# Shaping a nanobody against a Sphaerotilus CAAX-type protease

The target is a JDVT-CTERM system CAAX-type protease from Sphaerotilus, possibly just one domain of it. The site is largely helical and includes both ends of the chain.

Target sequence: MSSDAWWTTVQLLVIAPVLEEILWRAGLHETLLQRSQWPAARINLAVAFTFALAHGLRTPGSLWAWLTLLPAGYIGLLYQRRRQLLPCIVAHAAMNALWLGVTPSFP

Starting binder, a 117-residue nanobody: QVQLQESGGGLVQAGGSLRLSCAASGSLSMFARLGWYRQAPGKQRELVAVIRLDDTRYADSVKGRFTISRDNAKNTVYLQMDSLRPEDTAVYYCNALKVDLGYSEYWGQGTQVTVSS

Modelled complex:
Amino acid sequence: MSSDAWWTTVQLLVIAPVLEEILWRAGLHETLLQRSQWPAARINLAVAFTFALAHGLRTPGSLWAWLTLLPAGYIGLLYQRRRQLLPCIVAHAAMNALWLGVTPSFP
Amino acid sequence: QVQLQESGGGLVQAGGSLRLSCAASGSLSMFARLGWYRQAPGKQRELVAVIRLDDTRYADSVKGRFTISRDNAKNTVYLQMDSLRPEDTAVYYCNALKVDLGYSEYWGQGTQVTVSS
Repeated sequence: MSSDAWWTTVQLLVIAPVLEEILWRAGLHETLLQRSQWPAARINLAVAFTFALAHGLRTPGSLWAWLTLLPAGYIGLLYQRRRQLLPCIVAHAAMNALWLGVTPSFP
Repeated sequence: QVQLQESGGGLVQAGGSLRLSCAASGSLSMFARLGWYRQAPGKQRELVAVIRLDDTRYADSVKGRFTISRDNAKNTVYLQMDSLRPEDTAVYYCNALKVDLGYSEYWGQGTQVTVSS
């Protein structure tokens, strides 16, 4: 495996999941759970929507971008149940590994 | 927001060479797949070359003549085009695919390559 492929793999499976879960779960999600009067389900939907917005709306015309709501929402439910970052990071990395594995080499 | 900008297109005589560059505004290591597509007048856009991790693949029409490469330090993807033919005349587009809980696809604006006989 080349060093470029190695660094791409580390970015997708370690760095991005760690940094993004810190930002979205420990930052935004936890703050809303502690300071908002909203029901927990609405908080989860709002947080999942911000993730989808940050990653999906930059590629207009793609319905696939909106499907990120599903995994983001699942990880948010996991966070609300456990209030721990590590399971969320692991779930995020596992999902990225799955998407990397099914990414076609040739469309 | 990631932006891709192609450069290096132009007019070249048949048999000549041209190197296209695609500069990304962010790190190339964030992309699972990087590639070049082209669209000739009156034809559908077609894949030219793709690099996914260490795997490269080429359209049959360009195998042996074109080479895709990447330079992560410069955040740039290259397409070296050798032994150019008039049939290679097209607008060439850079394409990148990001994986993060799903797929995000990014396109450049395109650069014109014209091969005269």

Numbering is sequential along each chain, not by an antibody scheme. All structures, and the effects of all changes, are computed rather than measured. Each design makes one change to the template, the best design so far, and only improvements are carried forward.

## 1. R52->H

The R52->H variant is predicted to bind better than the template, and replaces it. In CDR2, arginine hydrogen-bonds to the backbone of target L100 and T103. Histidine keeps the L100 bond, still bonds to T103, and packs on P104 instead of S105. Binder R33 gains contacts with target T103 and F106, while three other binder residues leave F106. The compact ring may let this end of the target settle differently.

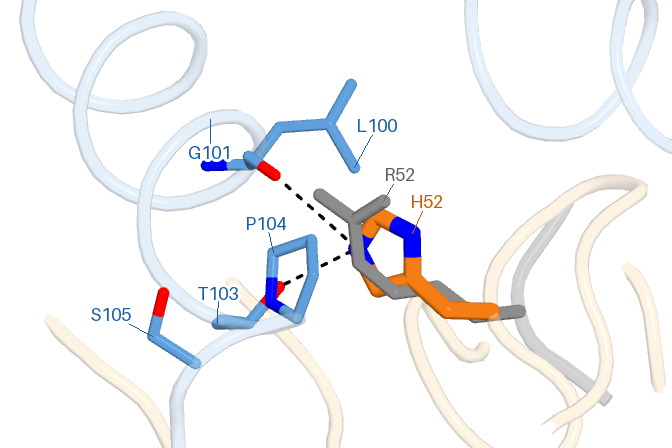
R52->H near target L100, T103 and P104, with the old side chain gray, the new one orange and target residues blue. Here and below, any dashes link polar atoms that lie close in one sampled model; a bond that most other predictions lack is treated as absent in the text.

## 2. D100->P

Predicted binding with D100->P worsens sharply. This CDR3 aspartate hydrogen-bonds to target H55, H92 and N96. Proline cannot make those bonds and constrains the backbone, but the variant has no reliable pose to show which matters.

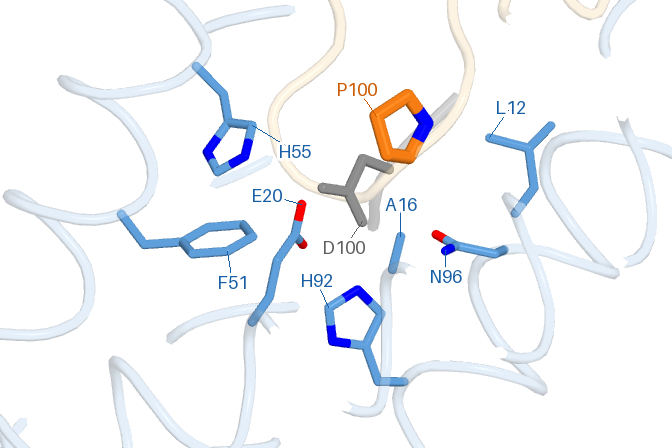
D100->P near target H55, H92 and N96.

## 3. L101->G

For the L101->G variant, the computed affinity declines steeply. The CDR3 leucine nestles among target F51, P71, A72, I75, H92 and M95. Glycine gives no trustworthy pose, probably because it leaves this mostly hydrophobic pocket empty.

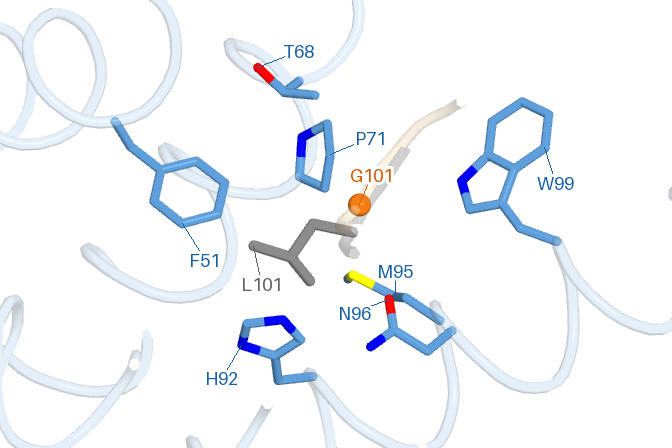
L101->G near target F51, P71, H92 and M95.

## 4. D54->L

According to the prediction, D54->L binds far worse than the template. The CDR2 aspartate hydrogen-bonds to both the side chain and backbone of target S2. Leucine only rests against target A5, apparently a poor exchange for two polar bonds.

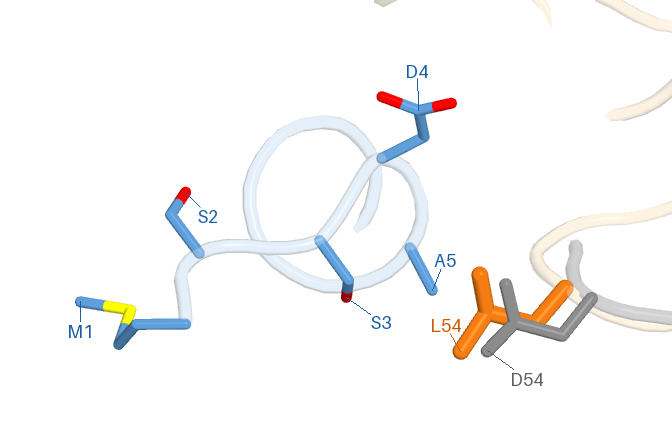
D54->L near target S2 and A5.

## 5. L97->I

With L97->I, modelled binding improves, giving a new template. In CDR3, leucine touches target T103 and F106, and isoleucine only F106. Binder R33 gains a bond to the backbone of target P104, but binder H52 loses hold of T103. These mixed shifts do not clearly explain the gain.

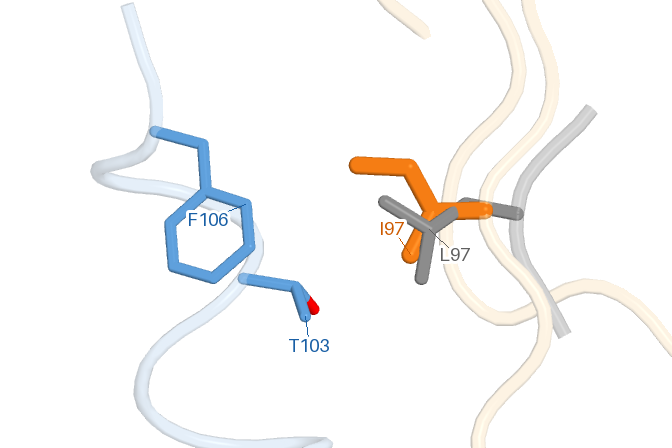
L97->I near target T103 and F106.

## 6. V99->Q

The predicted consequence of V99->Q is much weaker binding. The CDR3 valine packs against target N96 and W99. Glutamine adds bonds to the backbone of target W99 and V102, but leaves N96, and binder R33, Y37 and N72 each lose a contact. A longer side chain may unseat the wider interface.

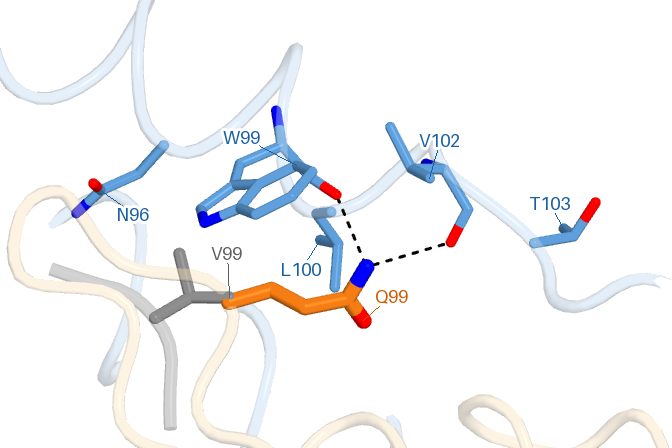
V99->Q near target N96, W99 and V102.

## 7. G102->K

Set against the template, G102->K is predicted to bind far worse. This CDR3 glycine only grazes target T68 and W99. The variant cannot be placed with confidence; a long, charged side chain may be hard to accommodate here.

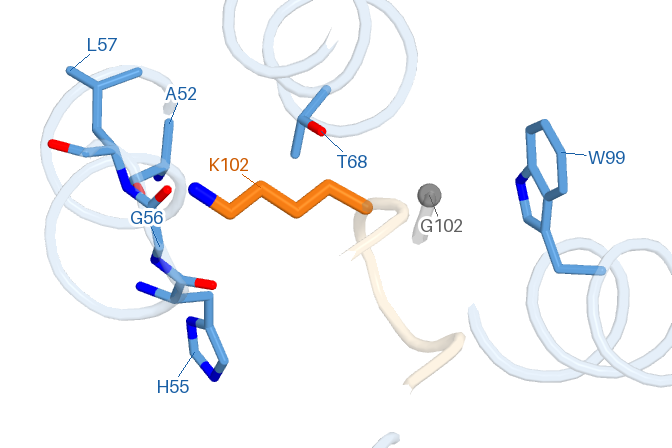
G102->K laid onto the earlier design's pose, near target H55, T68 and W99.

## 8. D100->I

Expected binding with D100->I falls sharply. Aspartate bonds to target H55 and H92 despite the like charge of nearby E20. Isoleucine removes that charge but yields no dependable pose. As it lacks proline's backbone restriction, the lost polar bonds are the likelier common cause.

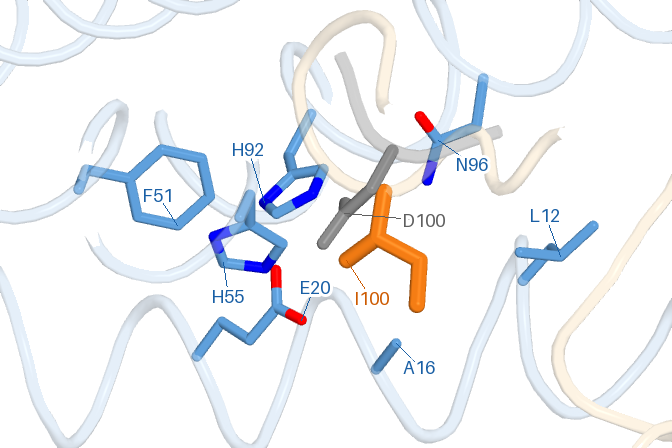
D100->I near target E20, H55 and H92.

## 9. V99->F

For V99->F, the predicted affinity drops a long way. Phenylalanine keeps valine's contact with target W99 but swaps N96 for T103, and binder R33 loses its T103 bond. Both a polar and a hydrophobic replacement fare badly, suggesting that size is the problem.

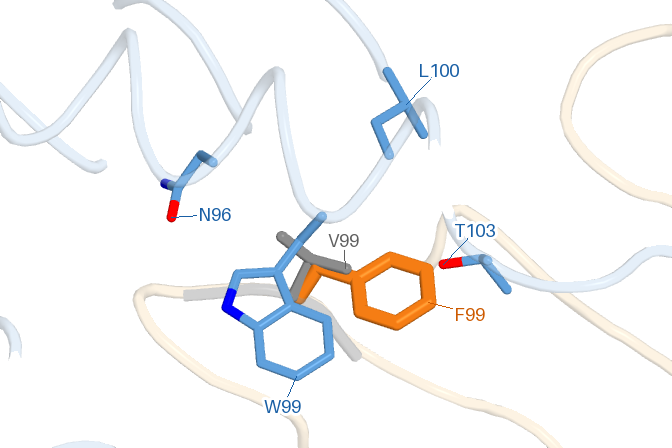
V99->F near target N96, W99 and T103.

## 10. R33->I

The prediction has R33->I binding worse than the template. From CDR1, arginine bonds to the backbone of target T103, P104 and F106, while isoleucine merely touches P104. Binder Y37 and I97 also lose contact with the target's tail. Arginine's reach and multiple donors seem suited to its backbone carbonyls.

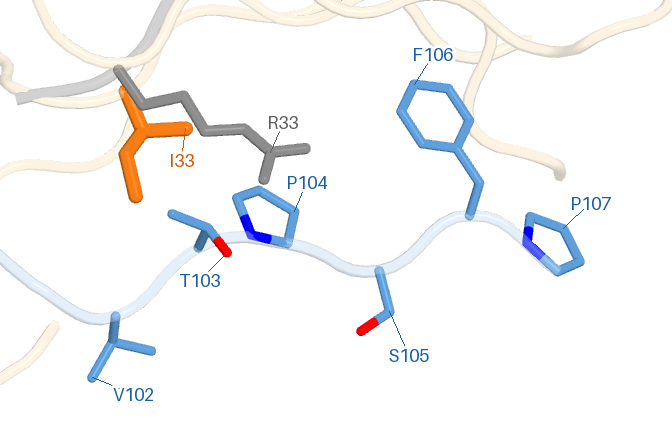
R33->I near target T103, P104 and F106.

## 11. D54->W

With D54->W, computed binding weakens. Tryptophan lies against target S2, A5 and W6 but makes neither of aspartate's S2 bonds. The broader packing apparently does not repay their loss.

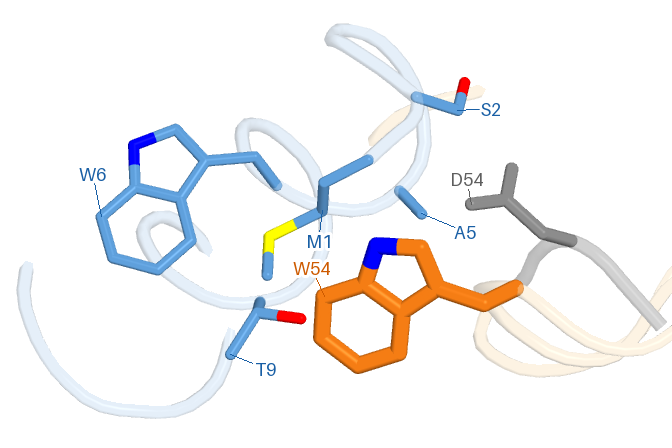
D54->W near target S2, A5 and W6.

## 12. D54->T

The modelled effect of D54->T is weaker binding. Threonine touches target S2 and A5, yet its hydroxyl reproduces neither S2 bond. Being small and polar does not seem enough.

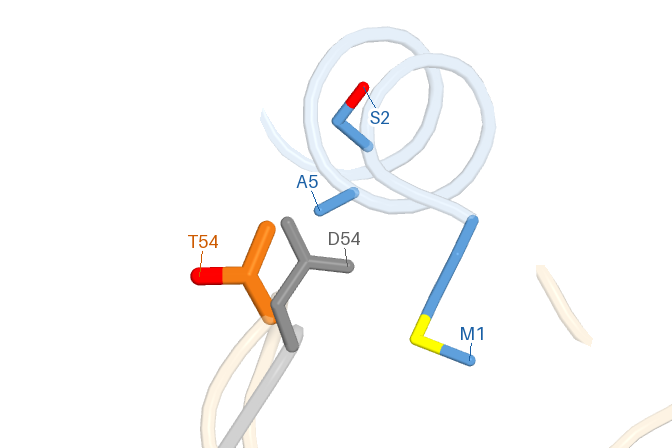
D54->T near target S2 and A5.

## 13. G102->T

The G102->T variant is predicted to be roughly equivalent to the template, which stays. Where glycine hardly makes contact, threonine bonds to target T68 and packs on P71. There seems to be room for a small side chain, though these contacts bring no clear gain.

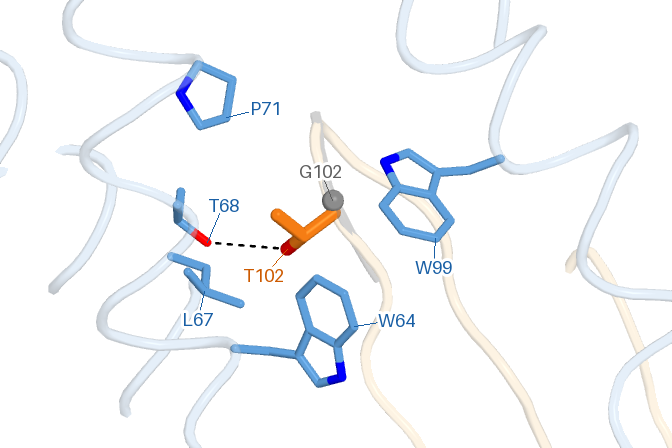
G102->T near target T68 and P71.

## 14. D54->Q

Predicted binding with D54->Q worsens. Glutamine keeps the contact with target M1 and the bond to the S2 backbone, but not the bond to its side chain. All four replacements lose that bond and the negative charge, so either or both may explain the preference for aspartate.

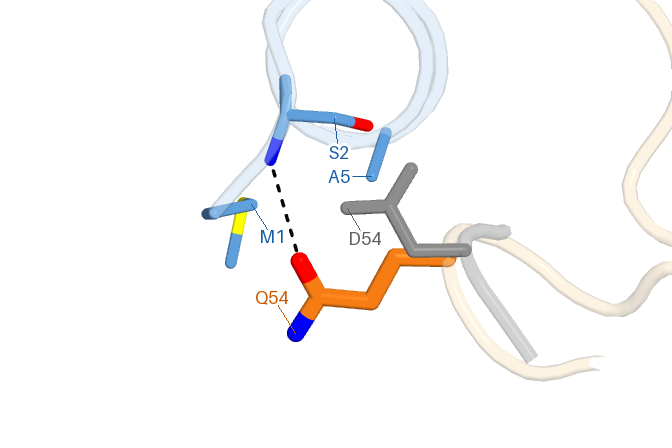
D54->Q near target M1 and S2.

## 15. A32->P

For A32->P, the computed affinity improves, and this becomes the template. The CDR1 alanine only brushes the target, whereas proline packs against its L12 and L100. Binder M30 also gains contact with target Q11, L12 and A16, though binder S29 and N72 each lose a hydrogen bond. The ring plausibly fills a hydrophobic gap and steadies the loop.

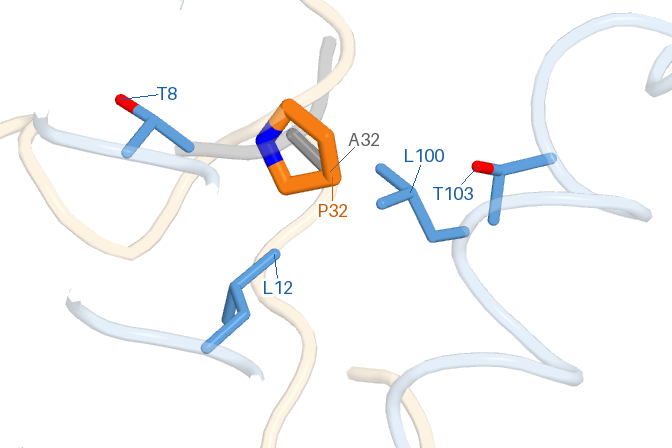
A32->P near target L12 and L100.

## 16. Y103->F

According to the prediction, Y103->F binds much like the template and is not kept. Both CDR3 rings pack on target W99 and F106, and phenylalanine adds W64. The hydroxyl appears dispensable.

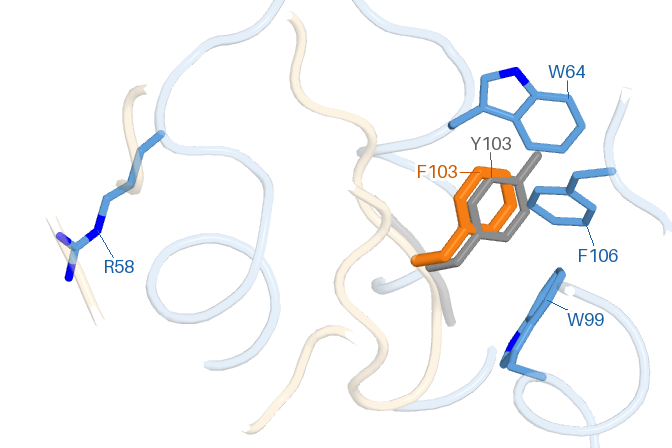
Y103->F near target W64, W99 and F106.

## 17. Y106->F

With Y106->F, expected binding holds about steady, so the template stands. The binder's CDR3 tyrosine skims target H55, while phenylalanine rests on target T59. This position looks peripheral.

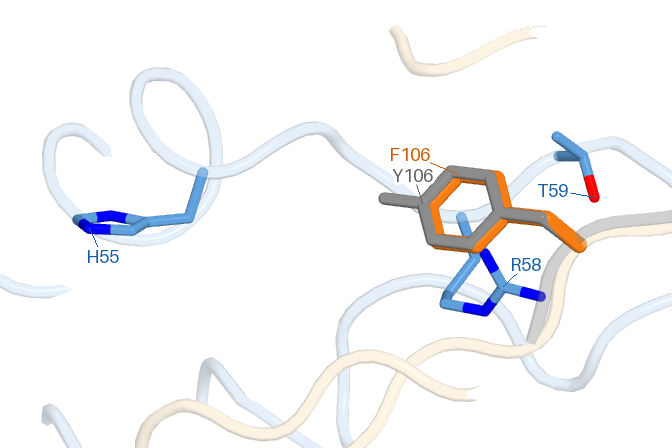
Y106->F near target H55 and T59.

## 18. D100->K

The predicted result of D100->K is far weaker binding. Lysine forms a salt bridge with target E20 but gives up aspartate's bonds to H55 and H92, and binder M30 and R33 lose contacts too. As with the other replacements, losing the histidine bonds seems to outweigh any relief of charge repulsion.

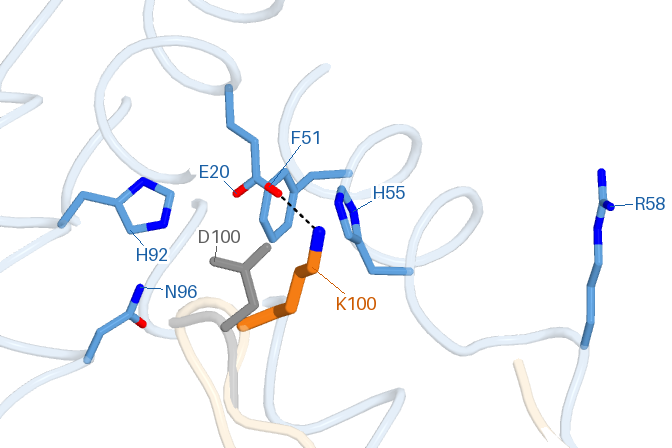
D100->K near target E20, H55 and H92.

## 19. L53->I

Compared with the template, L53->I is predicted to bind about equally and is not adopted. Both CDR2 side chains pack against target A5, T8 and L100, so this patch appears to accept either branching pattern.

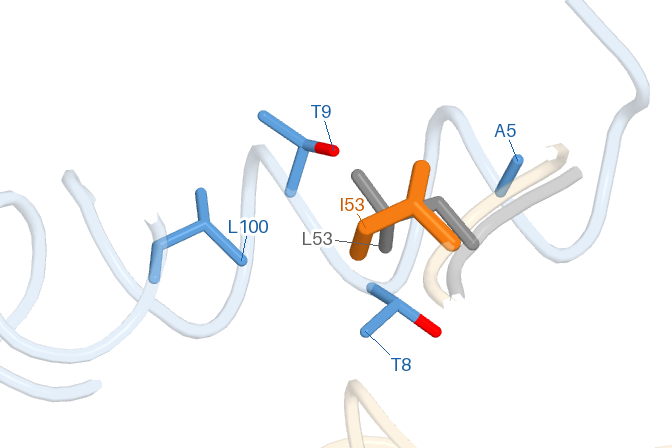
L53->I near target A5, T8 and L100.

## What this target wants

The best design carries R52->H, L97->I and A32->P. It has a confidently modelled interface and is predicted to bind far better than the start.

Final sequence: QVQLQESGGGLVQAGGSLRLSCAASGSLSMFPRLGWYRQAPGKQRELVAVIHLDDTRYADSVKGRFTISRDNAKNTVYLQMDSLRPEDTAVYYCNAIKVDLGYSEYWGQGTQVTVSS

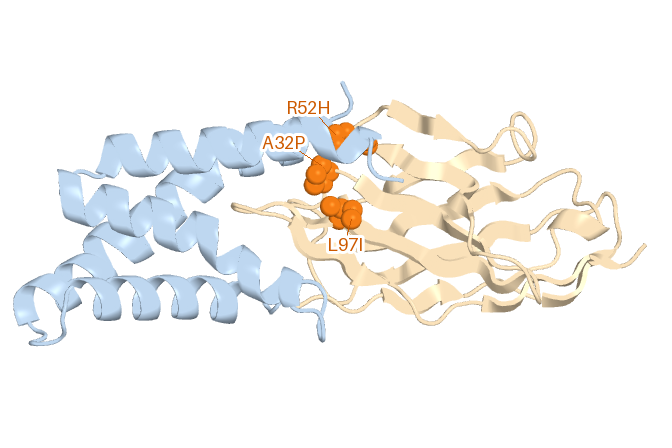
The final complex, with the target pale blue, the binder pale orange and side chains that differ from the start as orange spheres.

In CDR3, the predictions favor leucine at 101 to fill the pocket around target F51, P71 and M95, aspartate at 100 to bond with target H55 and H92, and a compact valine at 99 against target N96 and W99. Isoleucine is preferred to leucine at 97.

In the other loops, they favor arginine at 33 and histidine at 52 to hold the target's C-terminal stretch, proline at 32 against target L12 and L100, and aspartate at 54 for target S2. Binder positions 53, 103 and 106 tolerate the conservative swaps tried, and 102 accepts glycine or threonine.

The predictions argue against emptying the leucine pocket, enlarging binder position 99, placing lysine at 102, or trading the hydrogen bonds of binder R33, D54 and D100 for packing or a salt bridge.